Shaping an antibody interface against archaeal SRP19

The starting design is an antibody Fv whose heavy and light chains sit against a face of helices and strands on the archaeal signal recognition particle 19 kDa protein (SRP19). All structures and effects on binding described here are computed, and none has been measured.

Target: MARREYNDIILWPEYFDSGISRKKGRRVSKELSVTSPSCEDIFNVCRRLSLNPELEKGRAHPSRWYDPKGRVKVMKKFSKSETIIKVAKALSSRKK

Starting design: VH: EVQLVESGGGLVKPGGSLKLSCAASGFPVNKRIMSWVRQSPEKRLEWVAEVNPGIGSTYYPDTLTGRFTISRDNAKNTLYLEMTSLRSEDTAMYYCASETLQILYWGQGTLVTVSA VL: DIVMTQSPSSLAVSVGEKVTMSCRSSQSLLEEVINQNLLAWFQQKPGQSPKMLIYWASTRASGVPDRFTGSGSGTDFTLTISSVQAEDLAVYYCKQSYSRPTFGGGTKLEIK

Co-folded model of the target and the binder:
Amino acid sequence: MARREYNDIILWPEYFDSGISRKKGRRVSKELSVTSPSCEDIFNVCRRLSLNPELEKGRAHPSRWYDPKGRVKVMKKFSKSETIIKVAKALSSRKK
Amino acid sequence: EVQLVESGGGLVKPGGSLKLSCAASGFPVNKRIMSWVRQSPEKRLEWVAEVNPGIGSTYYPDTLTGRFTISRDNAKNTLYLEMTSLRSEDTAMYYCASETLQILYWGQGTLVTVSA
Amino acid sequence: DIVMTQSPSSLAVSVGEKVTMSCRSSQSLLEEVINQNLLAWFQQKPGQSPKMLIYWASTRASGVPDRFTGSGSGTDFTLTISSVQAEDLAVYYCKQSYSRPTFGGGTKLEIK
């Protein structure tokens, strides 16, 4: 049984963090970002979006190697850019 | 094919401890969300513990925090629920459950009876 | 926690009749990004473990007969059995997965 899918997408907390500049790794606008999202927050969103997530703690974003905040690996259902936007929207629109 | 087989239930006195096992086959236990769900004699269902795929962050209802511990042994492909300070209201059928892509699979359950 | 309330607690019907049962949540279960309600229905026959019937409020799980239909959105959900069979004798539960999972109290269906 294969344990890895070649097309999995890696989602870093920095992608969604309002306190991180785009230069340091944020990948969404400040309007779509949230304060200090944890990898657990991202995992829970990905579970709601049926992206088959796996939590990988102890990993650090390449541009922030000194601050390992973990990451979430998801199956590729959409492009990486589209996945990032969908996760950001779900993270930021908690109350509806 | 997914199979979940629980064991370790039995009769225990209040204040006692018990460790339940769930042998899984058809998938690695560290690749799915694994949980324990209990059913009271009144047939009420209650989620009691969950462990996430990968390195295994665990979650519990506030009312059970500190008394129940979920864990797994990836080499044995087995999920565990360790229960301490048991009370009569913990009497229930305990089910092991596995989730992928919104589909939830249940084992047959193991009965825990807490009685003086 | 999201509170799930089911009604009625029990009902009895004859084979061939239509039944409906209700599940309500204390807050919306709609995940707007995918436009899906994170609500599932389970069937538990006597002496058996629960079995999934419906997920995403209205999607039948594999192998579930067409007579089972889930509907509703937001906070109000319904399970309908269009023509009850004797084998449908069971307790039916709803469960939310928008947050940490919680279950409704169940609806017991008896055949008479």

Residues are numbered sequentially along each chain. Heavy Glu50 and Glu99 form salt bridges with target Arg47, while heavy Ile33, Asn52 and Pro53 gather around target Phe43 on the same helix. Other heavy residues reach the target's strands at Glu54 and Met75. The light chain meets target Arg48 and Leu49, and light Val33 extends to a second helix at target Lys86, Lys89 and Ala90. This design is the initial running best.

The first variant is heavy K31N. Heavy Lys31, in CDR-H1, forms a salt bridge with target Glu54 but also lies near the like charge of target Lys73. The substitution is expected to reduce affinity. Asn31 makes no lasting contact and the pose shifts, suggesting that the salt bridge is worth more than relief from the repulsion.

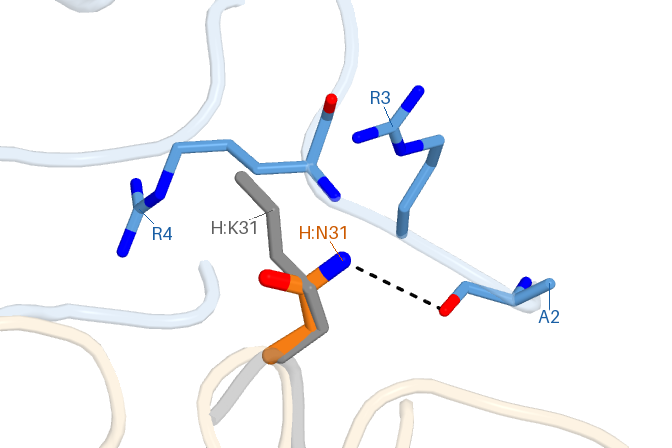
Heavy K31N near target Ala2, Arg3 and Arg4, with the old binder overlaid on the new pose, the old side chain gray, the new one orange and target residues blue. Each close-up shows one of several predicted models, with close polar atoms joined by dashes; the text follows the consensus of the predictions, so the two can differ.

Light L38Y replaces a CDR-L1 leucine that rests against target Arg48. A drop in affinity is expected. Tyr38 keeps that contact and hydrogen bonds to the arginine's backbone, but the binder moves. Despite new contacts elsewhere, heavy Lys31 loses target Glu54, and heavy Ile33 leaves target Phe43 and Arg47. The larger ring probably fits only at the heavy chain's expense.

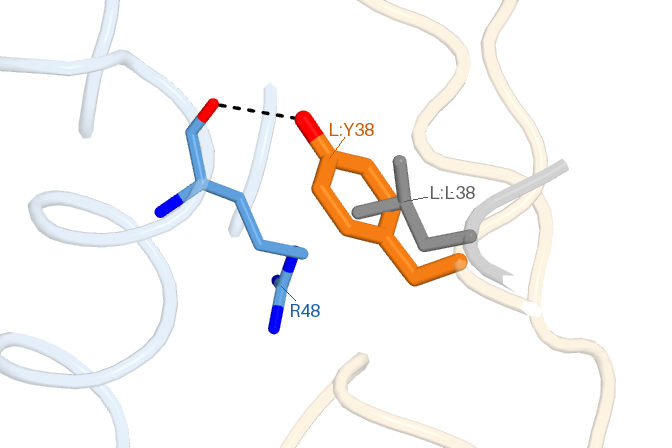
Light L38Y beside target Arg48, with the old binder overlaid on the new pose.

Heavy E99Q and L101V together alter CDR-H3, where Glu99 pairs with target Arg47 and Leu101 touches target Met75. This variant is expected to reduce affinity sharply. No reliable pose emerges. Removing a charge while shortening a hydrophobic side chain may weaken the loop's hold, but the two effects cannot be separated.

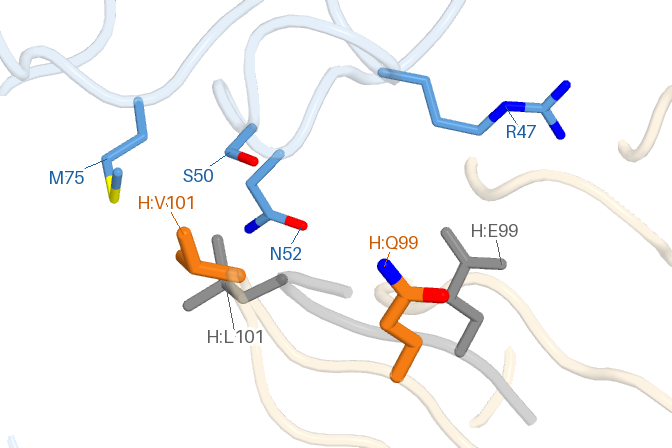
Heavy E99Q and L101V with target Arg47, Ser50, Asn52 and Met75.

Heavy L101F, on its own, changes the leucine lying against target Met75. Expected affinity stays about the same. The ring also contacts Met75, so extra hydrophobic bulk seems tolerated but unrewarded. The starting design remains the running best.

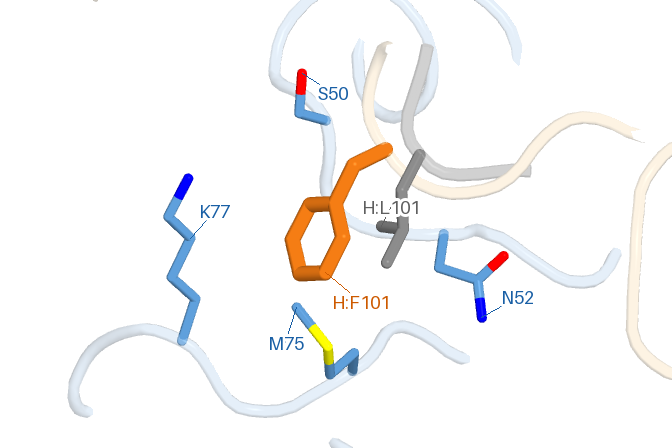
Heavy L101F with target Ser50, Asn52, Met75 and Lys77.

Another variant combines heavy F27I, heavy K31T and light L38G. Phe27 has no persistent target contact, Lys31 pairs with target Glu54, and Leu38 lies against target Arg48. The combination is expected to reduce affinity greatly. None of the new residues holds a contact. Losing both the salt bridge and the packing is a likely cause, though F27I might also disturb its loop.

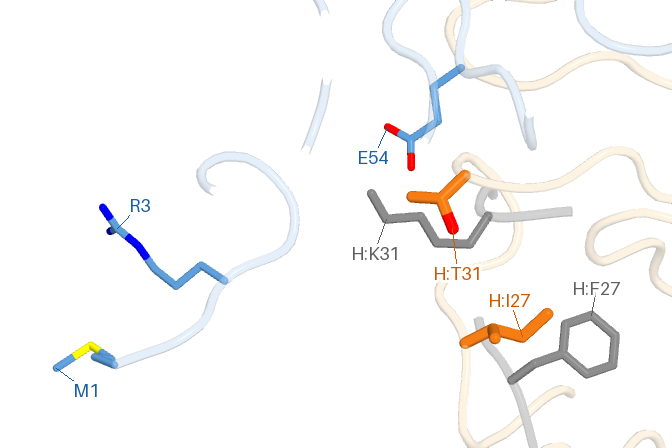
Heavy F27I and K31T with target Met1, Arg3 and Glu54.

In CDR-H2, heavy N52I replaces an asparagine that sits against target Phe43. This substitution is expected to enhance affinity, and the variant becomes the running best. Ile52 touches both target Phe43 and Leu55, and neighboring heavy Pro53 gains a backbone-to-backbone hydrogen bond with that leucine. A nonpolar side chain probably suits this hydrophobic patch better than an amide and helps settle the loop against the strand.

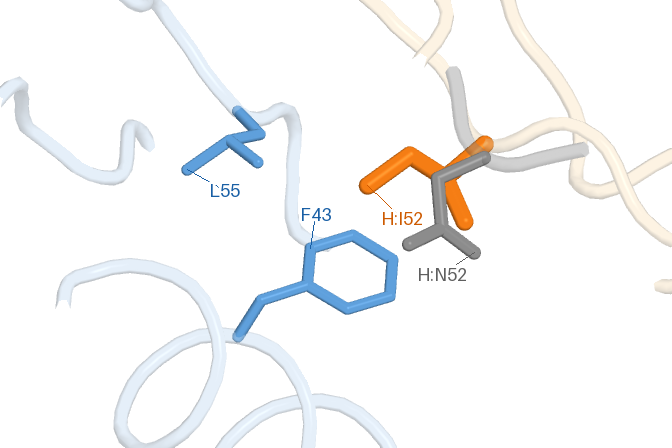
Heavy N52I with target Phe43 and Leu55.

Light Y98W enlarges a CDR-L3 aromatic residue that leans on target Arg48. Little change in affinity is expected. Tryptophan keeps the same contact, apparently adding nothing useful, and tyrosine is retained.

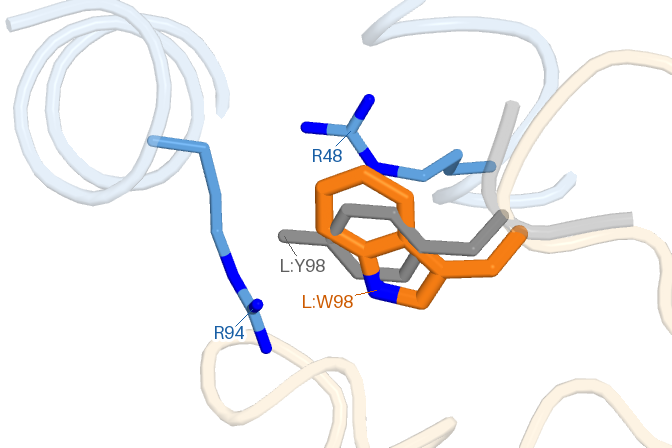
Light Y98W with target Arg48 and Arg94.

Heavy I55P, heavy Q102Y and light I34F come together. Ile55 shares a backbone hydrogen bond with target Leu55 and touches target Glu56 and Lys57. Gln102 hydrogen bonds to target Ser50 and the backbone of Arg47, while Ile34 contacts target Leu49. A large loss of affinity is expected, and the binder cannot be placed with confidence. Proline may distort the backbone pairing, or either new ring may crowd the interface.

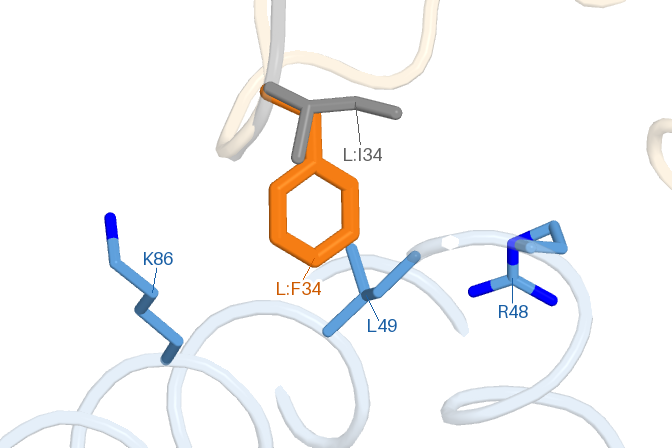
Light I34F with target Arg48, Leu49 and Lys86, the variant overlaid on the earlier design's pose.

Heavy K31R and light E31Y each change a salt-bridging residue. Heavy Lys31 pairs with target Glu54, and light Glu31 pairs with target Arg48 while touching Leu49. The pair is expected to reduce affinity severely. The model finds no dependable pose. Arginine preserves a charge whereas tyrosine removes one, making E31Y the likelier cause, although neither is tested alone.

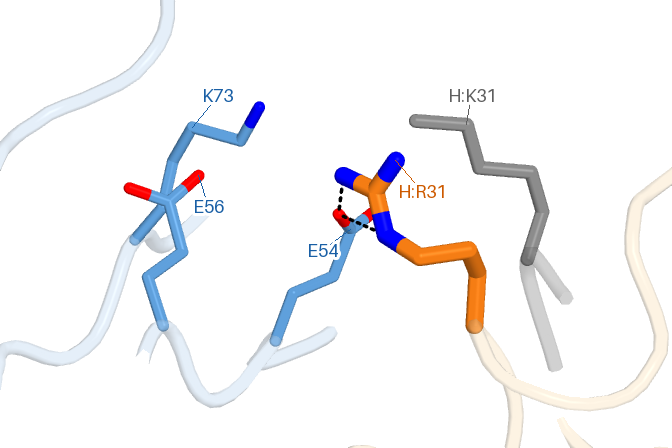
Heavy K31R with target Glu54, Glu56 and Lys73.

Within CDR-L1, light E31G and I34P replace the partner of target Arg48 and an isoleucine that, like Glu31, touches target Leu49. Expected affinity falls steeply, again without a trustworthy pose. The charge is gone, and glycine and proline could both reshape the loop. Both variants lacking light Glu31 fare poorly, which suggests, without isolating it, that the acid matters.

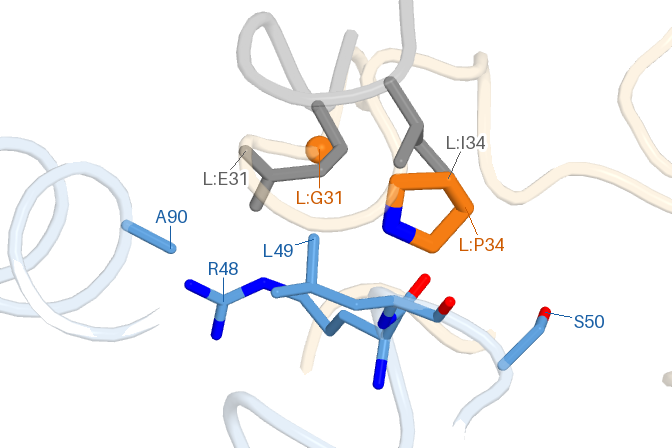
Light E31G and I34P with target Arg48, Leu49, Ser50 and Ala90, the variant overlaid on the earlier design's pose.

Heavy S57L and T100Y act on separate loops. In the running best, Ser57 only grazes target Glu40 and Leu55, and Thr100 hardly reaches target Asn52. Together they are expected to enhance affinity, and both are carried forward. Leu57 now rests against target Leu55, and Tyr100 against target Asn52. Larger side chains probably fill space left open before, though their individual contributions are unknown.

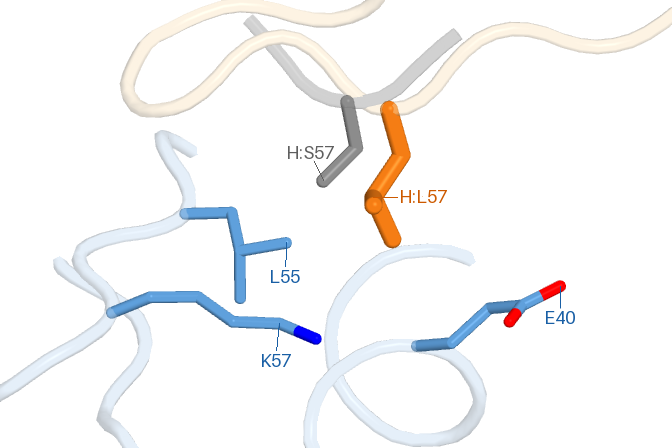
Heavy S57L with target Glu40, Leu55 and Lys57.

Heavy I33Q and E50Y change an isoleucine touching target Phe43 and Arg47 and a glutamate paired with Arg47. Affinity is expected to be roughly unchanged, so neither is kept. Gln33 only brushes those residues, Tyr50 has no stable contact, and heavy Glu99 also loses its salt bridge. However, the backbones of light Ser97 and Tyr98 now hydrogen bond to target Arg47. These new partners may compensate, implying that the arginine can be satisfied in more than one way.

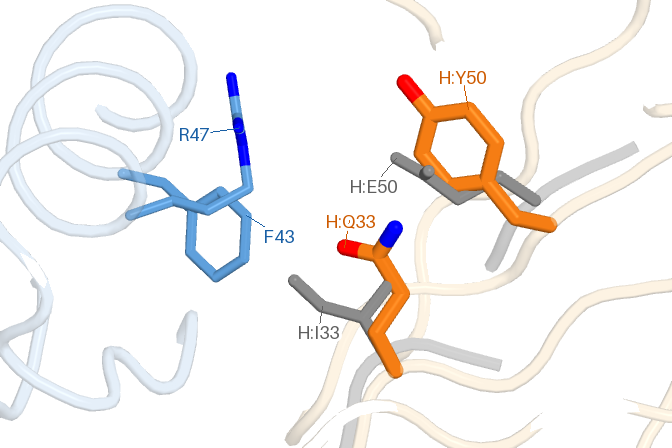
Heavy I33Q and E50Y with target Phe43 and Arg47.

The next variant carries heavy I55S, heavy L101G and light S99T. Ile55 touches target Leu55 and Lys57 and pairs with the former's backbone, Leu101 contacts target Met75, and Ser99 has no regular contact. The set is expected to enhance affinity and becomes the running best. Ser55 keeps the backbone pairing and adds a hydrogen bond to the backbone of target Lys57. Gly101 trades Met75 for a backbone hydrogen bond to target Asn52, while Thr99 stays clear of the target. The new polar contacts could explain the gain.

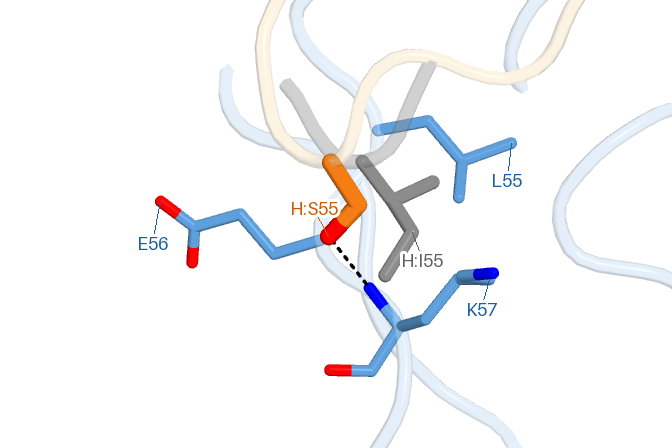
Heavy I55S with target Leu55, Glu56 and Lys57.

Heavy G101L restores leucine where the glycine backbone bonds to target Asn52. No appreciable change in affinity is expected, and glycine stays. Leu101 returns to target Met75, so the two contacts seem interchangeable. The preceding gain therefore probably comes from heavy I55S or light S99T, with the contacts pointing to I55S.

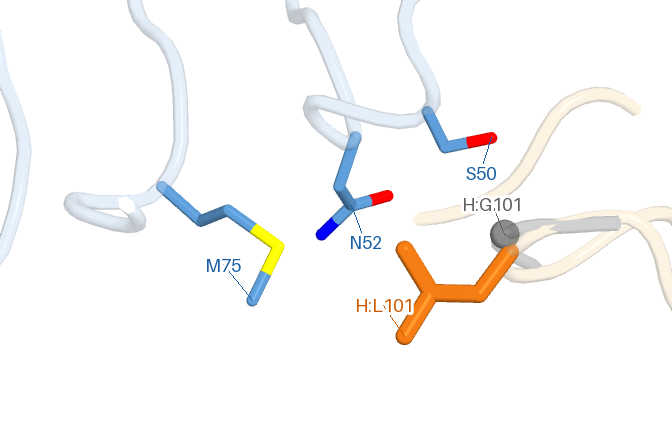
Heavy G101L with target Ser50, Asn52 and Met75.

Heavy Y100H and light Y98V shrink two tyrosines, the first lying against target Asn52 and the second against target Arg48 and Lys95. Expected affinity holds about level, and the running best stands. His100 and Val98 make only glancing contact with target Asn52 and Arg48, respectively. Neither tyrosine appears essential, which tentatively favors S57L as the source of the earlier paired gain.

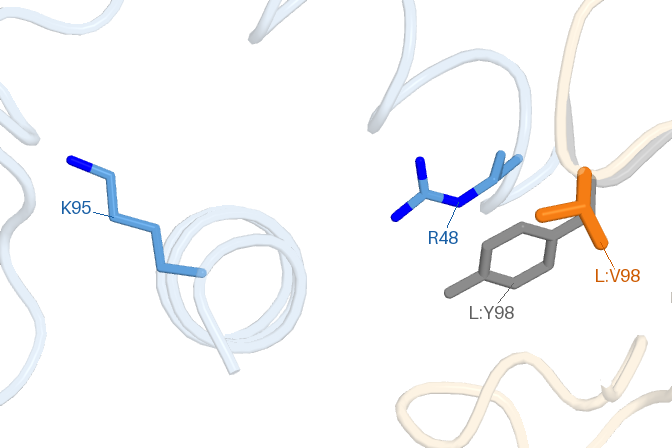
Light Y98V with target Arg48 and Lys95.

The best design overall carries heavy N52I, I55S, S57L, T100Y and L101G, plus light S99T. It is expected to have much higher affinity than the start, and its interface is predicted with confidence.

Final design: VH: EVQLVESGGGLVKPGGSLKLSCAASGFPVNKRIMSWVRQSPEKRLEWVAEVIPGSGLTYYPDTLTGRFTISRDNAKNTLYLEMTSLRSEDTAMYYCASEYGQILYWGQGTLVTVSA VL: DIVMTQSPSSLAVSVGEKVTMSCRSSQSLLEEVINQNLLAWFQQKPGQSPKMLIYWASTRASGVPDRFTGSGSGTDFTLTISSVQAEDLAVYYCKQSYTRPTFGGGTKLEIK

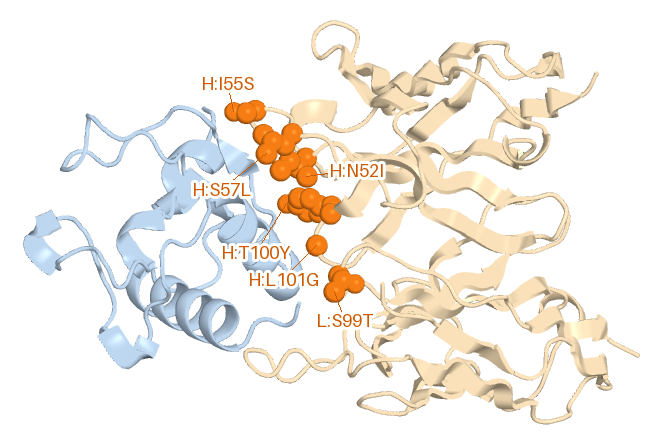
The final complex, with the target pale blue, the binder pale orange and side chains that differ from the start as orange spheres.

For this target, the predictions favor a close fit of CDR-H2 to Phe43 and the stretch from Leu55 to Lys57. That means a hydrophobic residue at heavy 52 and, less certainly, another at heavy 57 and a small hydrogen-bonding residue at heavy 55. They also favor keeping heavy Lys31 opposite target Glu54, light Glu31 opposite target Arg48, and aliphatic residues at light 34 and 38 against target Leu49 and Arg48. Target Arg47 seems to need polar partners, supplied here by heavy Glu50 and Glu99, though backbone groups may serve. Heavy 100, heavy 101 and light 98 accept a range of sizes. The predictions argue against neutralizing either position 31, placing tyrosine at light 38 and, on evidence from combined substitutions only, introducing proline at heavy 55 or light 34.